# Fitting a minibinder to a mixed hydrophobic and basic surface

This site on the methylated-DNA--protein-cysteine methyltransferase of Dictyoglomus sets exposed hydrophobic side chains among lysines and arginines. A binder has to cover the nonpolar surface without stranding those charges away from water or a partner. All structures and binding changes described here were computed, and none was checked by experiment.

Target sequence: MKGALRVNNGFIMVEYEKSVIKRIYWTYKCEEEKDFPGKELFIDYFLGKKVDFGDLIIDLKRVPSIFKKIYEFTREIPYGKVISYKGIAEFLGNSKLQRVVGNAMKSNPFLIVVPCHRVVRSNGSIGNFSLGSEFKKYLLNLEGVKIENEKISCLRYWWH

Starting 64-residue minibinder: MTLEEFLAKMEAAKREVEENGEAYIYFFERLPGEDGEEDEYVFFLFTEEGEEDEPGAVVLRVKQ

Here is the predicted structure of the unmutated complex.
């Protein structure tokens, strides 16, 4: 099953089976809006509301086990907060995993629900994003995180 | 590619970083298929040096 929600000049696309989400991605291709599990949460999120996606079921069976651990932790990052790639690696017990974390973020198959846009570089710069840095800034701004000169502007946005 | 070719590429990647004296970490994993689907084997290799969000992985996947 495949659903779509129009957001600005593009669409959030959700692939799912019953209530289990298989993939969430963005497209600029014109799509017909269609229902999907949690569509109301996405509508609220893009209106700038604080939303908890924690009850949505994502299928992690096809995800490597180290990426699964990374995504499960990433889902715990609070709305409007950021953490570094190194910070996630340290939580997993090995600060040398920071590049593994970066690869997991680049490979994220669950846009928004696994909030990879909340993961930034330890020097405070927002870093890369699969949809480009402007999209990453847009998502962070929606959450009330102010970006100045490509950097997180204040310590109060940092989780841990 | 075949599983044999996958395994050969995996070992070649490990040998190359070892010959270069590079510190690295790797993962090799079987991801079981769902009913009627093939298993997937994955290999990731990351050198330890570089920026947090820079690509640097050798990534191999095969279904069997």
């Amino acid at each position: 099953m495949k659903g779509a929600l129009r957001v600005n000049n593009g669409f959030i696309m959700v692939e799912y089976e019953k209530s289990v989400i298989k993939r969430i991605y963005w497209t600029y291709k014109c799509e017909e809006e269609k229902d999907f599990p949690g569509k109301e949460l996405f509508i609220d999120y893009f209106l700038g509301k604080k939303v908890d996606f924690g009850d949505l079921i994502i299928d992690l069976k096809r995800v490597p086990s180290i990426f699964k651990k990374i995504y499960e932790f990433t889902r715990e990052i609070p709305y409007g907060k950021v953490i570094s790639y190194k910070g996630i690696a340290e939580f997993l017990g090995n600060s040398k995993l920071q590049r593994v974390v970066g690869n997991a973020m680049k490979s994220n198959p669950f846009l928004i629900v696994v909030p990879c846009h909340r993961v930034v570089r330890s020097n405070g710069s927002i870093g890369n994003f699969s949809l480009g840095s402007e999209f990453k800034k847009y998502l962070l701004n929606l959450e009330g995180v102010k970006i100045e000169n490509e950097k997180i502007s204040c310590l109060r946005y940092w989780w841990h | 590619m075949t599983l044999e070719e996958f395994l050969a590429k995996m070992e070649a990647a490990k040998r190359e970083v070892e010959e270069n004296g590079e510190a690295y970490i790797y993962f090799f994993e079987r991801l079981p298929g769902e009913d009627g689907e093939e298993d997937e084997y994955v290999f990731f290799l990351f050198t330890e040096e570089g920026e947090e969000d820079e690509p640097g992985a050798v990534v191999l996947r095969v279904k069997q």

Target residues are always labelled as such below; all others belong to the binder. In the starting model, the strand residues F27, F44 and F46 covered target P64, I66, F67 and V100, while E29 hydrogen-bonded to target S65. Acidic loops reached target K61, R62, K96 and R121. This design was the first lead.

## Round 1

In the E48L/E54D variant, the predicted interaction with the target was preserved. Both positions lay in a loop. Leucine still rested against target K96 but could not keep the salt bridge, while D54 gained a salt bridge and a backbone hydrogen bond to target R99. E34 and P55 lost polar contacts, so gains and losses may have cancelled. The starting design remained the current lead.

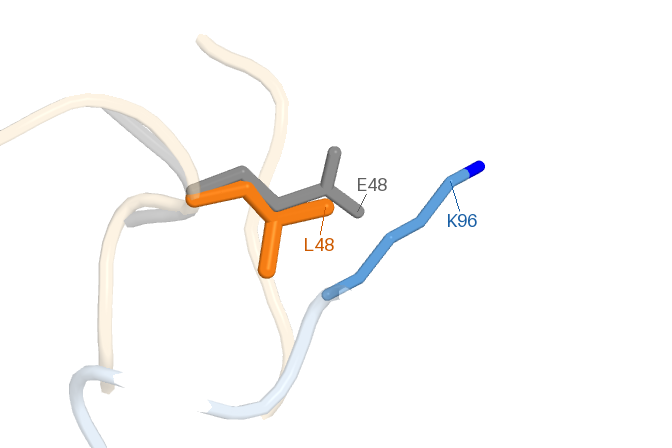
E48L beside target K96, with the old side chain gray, the new one orange and the target residue blue. Dashes in these pictures mark polar contacts in a single prediction; the text follows the consensus of the predictions, so the two can differ.

## Round 2

One would expect the V59F/K63R variant to bind more tightly than the current lead. On the third strand, V59 had made no lasting contact, whereas the larger phenylalanine reached target N103. R63, like the lysine before it, sat near the positive charge of target R62. F44 also picked up target I66. Added packing is a plausible explanation, though neither substitution was tested alone. Both were carried forward.

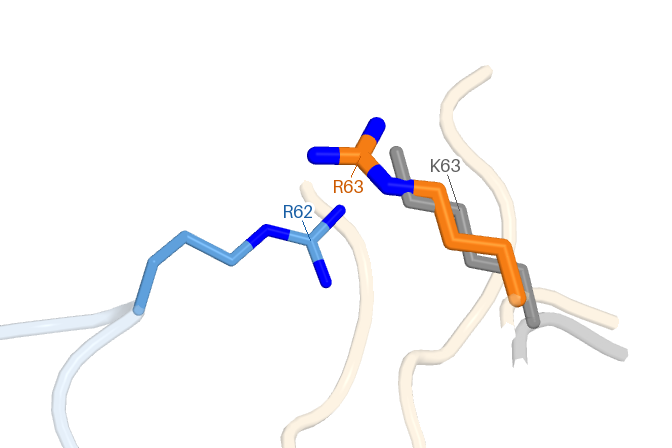
K63R beside target R62.

## Round 3

Following F46Y/E49Q/E54D, predicted affinity decreased relative to the current lead. On the second strand, Y46 kept the ring's contacts and added a hydrogen bond to target N103. Q49 retained its backbone bond to target R99, with which D54 again paired. However, F27 left target V100 and F59 left target N103, suggesting that the new polar bonds did not repay the disturbed packing. The set was dropped.

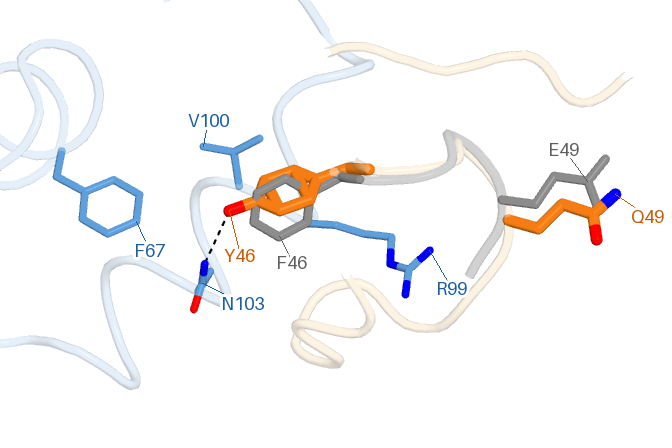
F46Y and E49Q with target F67, R99, V100 and N103.

## Round 4

In the L31P/E37L/P55L variant, the modelled interaction was greatly weakened, and no reliable bound arrangement emerged. L31 had lain against target V63 and P64, E37 had paired with target R62, and the P55 backbone had bonded to target R99. Proline could have distorted the first strand, and leucine cannot form a salt bridge, but the causes could not be separated. The current lead stood.

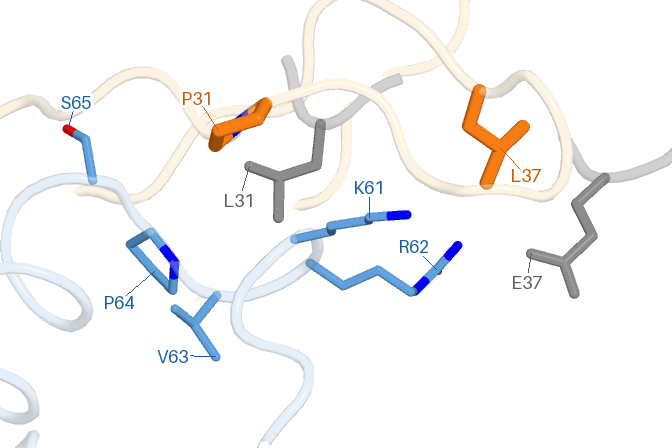
L31P and E37L along target residues K61 to S65.

## Round 5

One would expect G33E/V42L to bind far more weakly than the current lead. G33, in a loop, had no persistent partner, while V42 on the second strand touched target P64. The variant could not be placed on the target with confidence, so crowding by leucine and loss of glycine's flexibility were only possibilities. Neither substitution was kept.

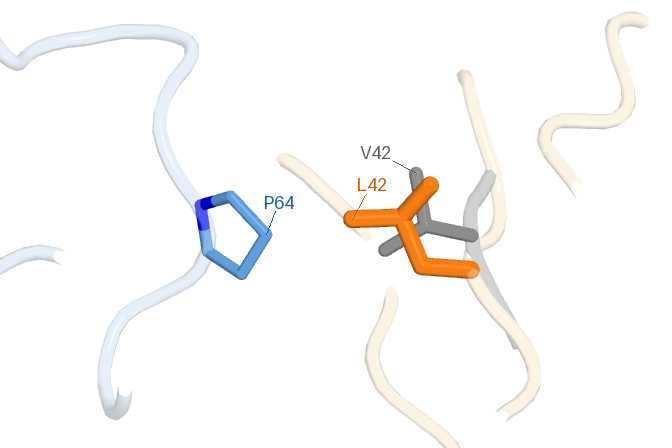
V42L beside target P64.

## Round 6

Predicted affinity increased following F44M, which became the current lead. On the second strand, phenylalanine had contacted target P64, I66 and F67; methionine kept target P64 and F67. This single substitution therefore helped despite giving up a contact. The flexible, still nonpolar chain may have fitted the patch more comfortably than a rigid ring.

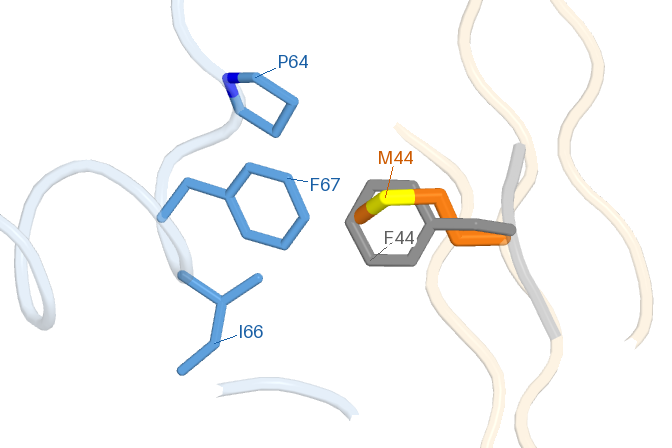
F44M with target P64, I66 and F67.

## Round 7

In the F27S/E29D/E48H variant, the computed interaction was weakened. On the first strand, S27 still touched target I66 but no longer reached target V100. D29 preserved the hydrogen bonds to target S65, and H48 stayed against target K96. Reduced hydrophobic cover seemed a likely cost, although E37 also lost its salt bridge and T47 its backbone bond. The current lead was retained.

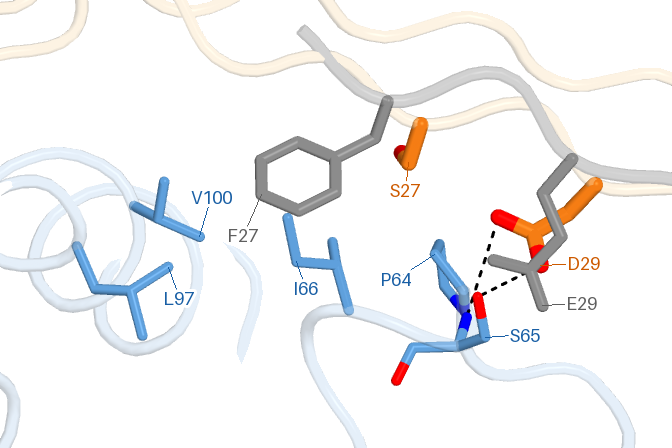
E29D and F27S with target P64, S65, I66, L97 and V100.

## Round 8

One would expect E29K/L31F/E34N to bind much more weakly than the current lead. E29 had hydrogen-bonded to target S65, L31 had touched target R62 and V63, and E34 had paired with target K61. No trustworthy complex was obtained for the discarded variant. Reversing one negative charge and removing another beside a basic loop could explain this, as could the bulkier ring.

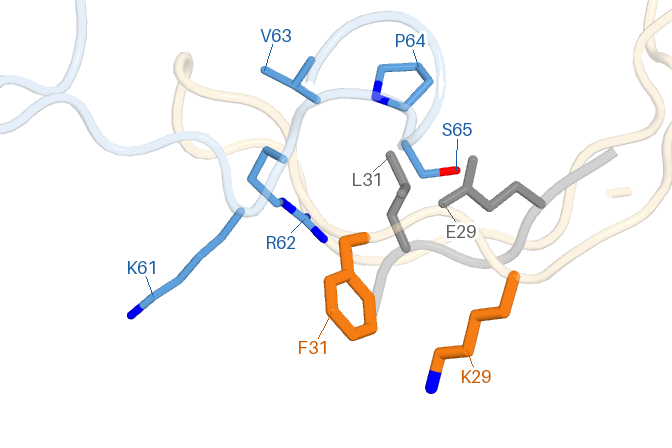
L31F and E29K near target K61 to S65, with the variant laid onto the earlier design's pose.

## Round 9

Following A23E/E48L/E54D, predicted affinity increased, and all three were carried forward. A23 had made no regular contact from its loop, but glutamate formed a salt bridge with target K96. L48 stayed against that lysine, while D54 lost the backbone bond that E54 had made to target N103. Since E48L/E54D was neutral in round 1, the new bridge was an attractive explanation, but the background had changed, and E38 also gained a backbone bond to target R62.

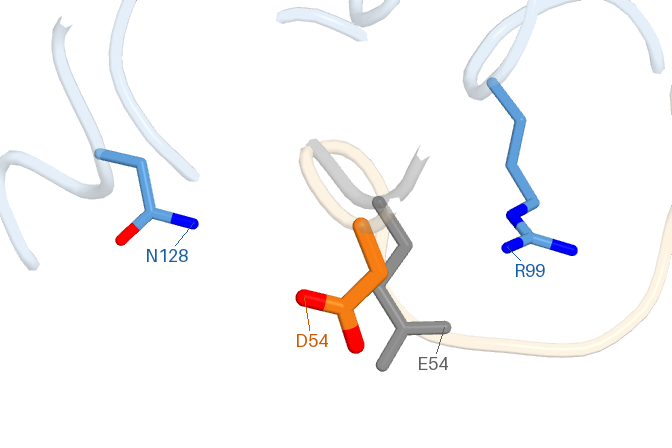
E54D with target R99 and N128.

## Round 10

In the D35N/G56A/A57V variant, the predicted interaction was essentially unchanged. Loop position 35 stayed out of contact, A56 gained a backbone hydrogen bond to target N103, and position 57 went from grazing target N103 to grazing target R99. The salt bridges from E23 and E37 disappeared, perhaps offsetting the gains. The current lead stayed.

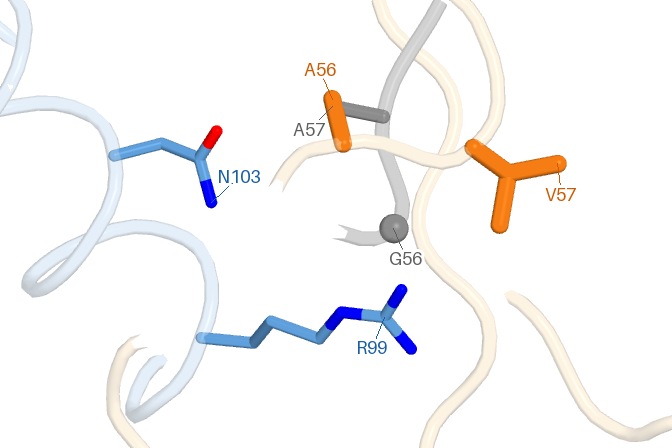
G56A and A57V with target R99 and N103.

## Round 11

One would expect G56A alone to bind about as tightly as the current lead. Glycine had only brushed target R99, and alanine again made the backbone bond to target N103. F46 shifted from target F67 to target R99, and F59 lost target N103. This looked like an even exchange of contacts, and the variant was not adopted.

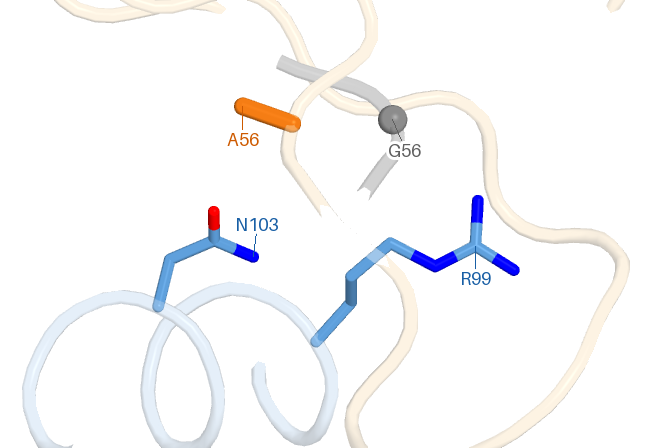
G56A with target R99 and N103.

## Round 12

Computed affinity decreased following E29D/E51W/D53N. D29 kept its bonds to target S65, and W51 added packing against target R121. In the same loop, D53 had paired with that arginine and nestled against target Y85 and N128, whereas neutral asparagine only skimmed the surface. Losing this charged anchor may have mattered, though E29D, present in both this setback and round 7, could not be cleared. None was kept.

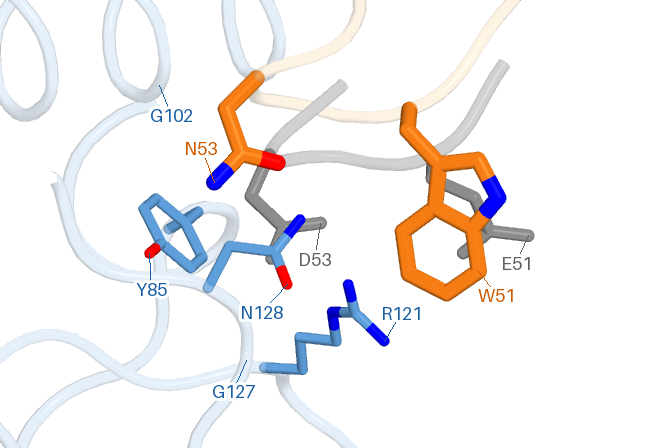
D53N and E51W with target Y85, R121 and N128.

## Round 13

In the F27W/E34W/A57F variant, the modelled interaction was weakened. W27 met target I66 and V100 and W34 met target K61, just as their predecessors had. F57 now leaned on target N103, but its strand neighbour F59 lost both target F67 and N103. The extra aromatic bulk seemed to displace existing packing, and the current lead was unchanged.

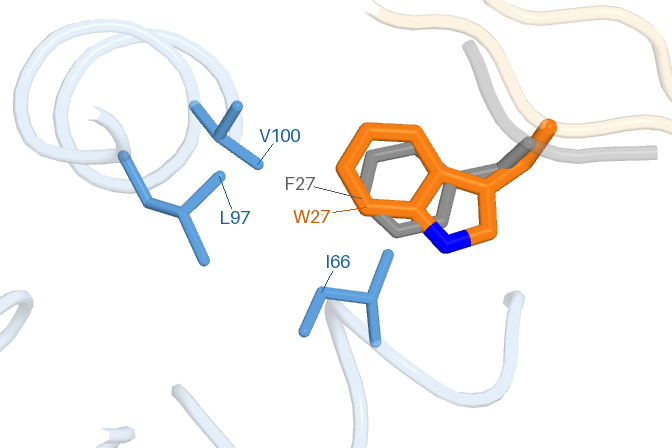
F27W with target I66, L97 and V100.

## Round 14

One would expect M44E/G50S/R63G to bind far more weakly than the current lead. M44 had covered target P64 and F67, G50 had grazed target R99, and R63 had sat near target R62. Placing a carboxylate on a nonpolar patch was the obvious suspect, but there was no dependable model of the complex to show it. The variant was set aside.

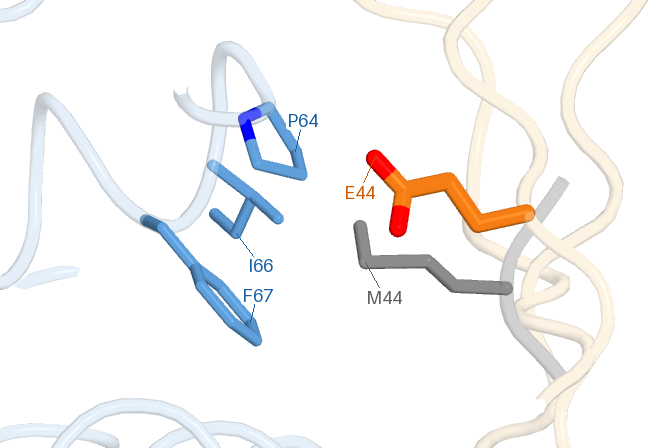
M44E with target P64, I66 and F67.

## Round 15

Following F6L/I25V/G56A, predicted affinity increased, and this variant became the current lead. On the first strand, V25 settled against target L97, which isoleucine had only brushed. A56 again bonded through its backbone to target N103, while helix position 6 remained out of contact. E52 traded hydrogen bonds for a salt bridge with target R121. G56A alone had been neutral, so the gain presumably needed at least one of its companions.

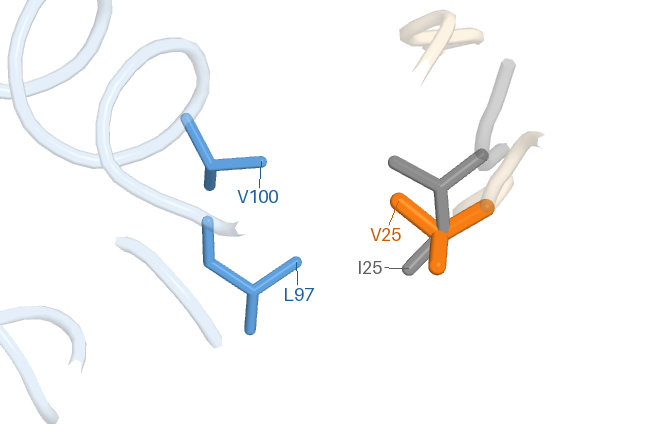
I25V with target L97 and V100.

## Round 16

In the D39T variant, the predicted interaction was weakened. D39, on the second strand, had made only glancing contact with target R62, and threonine had no stable partner. Elsewhere, the E23 salt bridge and some packing by L31 and E34 were lost. Removing negative charge near a basic loop may have contributed, but the local contacts explained little. The substitution was not kept.

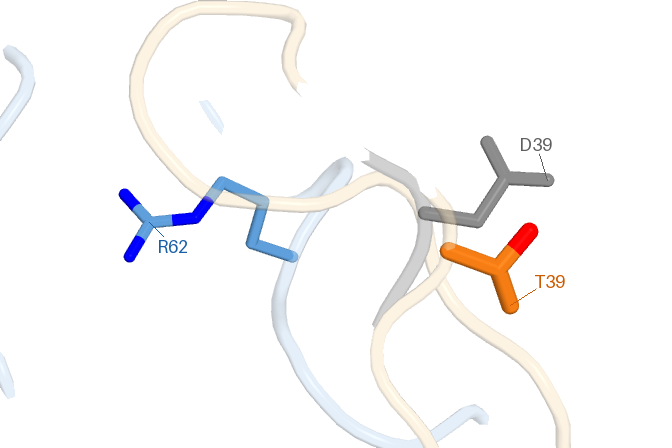
D39T beside target R62.

## What the predictions favor

The best design came from round 15 and was predicted to bind far more tightly than the start, with a confidently modelled interface. It carried F6L/A23E/I25V/F44M/E48L/E54D/G56A/V59F/K63R.

Final sequence: MTLEELLAKMEAAKREVEENGEEYVYFFERLPGEDGEEDEYVFMLFTLEGEEDDPAAVFLRVRQ

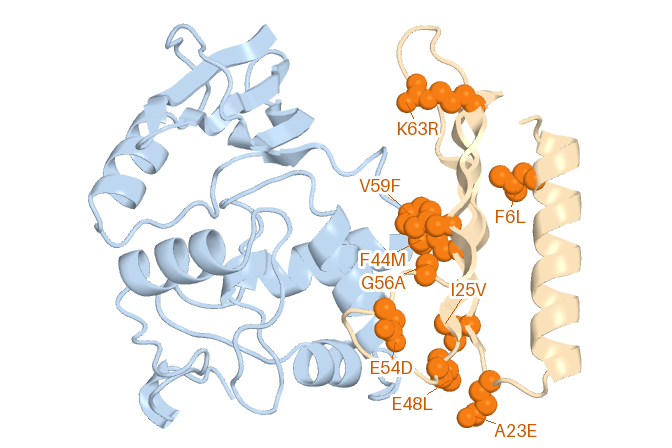
The final complex, with the target pale blue, the binder pale orange and side chains that differ from the start as orange spheres.

The predictions favored a nonpolar sheet face: V25 on target L97, F27 on target I66 and V100, M44 on target P64 and F67, F46 on target R99, V100 and N103, and F59 on target F67. Methionine over phenylalanine at position 44 was the only gain traced to a single substitution.

Around that face they favored acids, with E23, E34 and E37 meeting target K96, K61 and R62 respectively, and E52 and D53 meeting target R121. Aspartate was also preferred to threonine at position 39. E29 supplied hydrogen bonds to target S65, and the loop after the second strand made backbone bonds to target Q98, R99 and N103.

The changes to avoid, inferred mostly from combined substitutions, were charge at position 44, a much smaller or larger residue at 27, proline in the first strand, G33E with V42L, and stripping acids from positions that faced the target's basic loops. An extra hydrogen bond or a larger ring did not by itself ensure tighter predicted binding.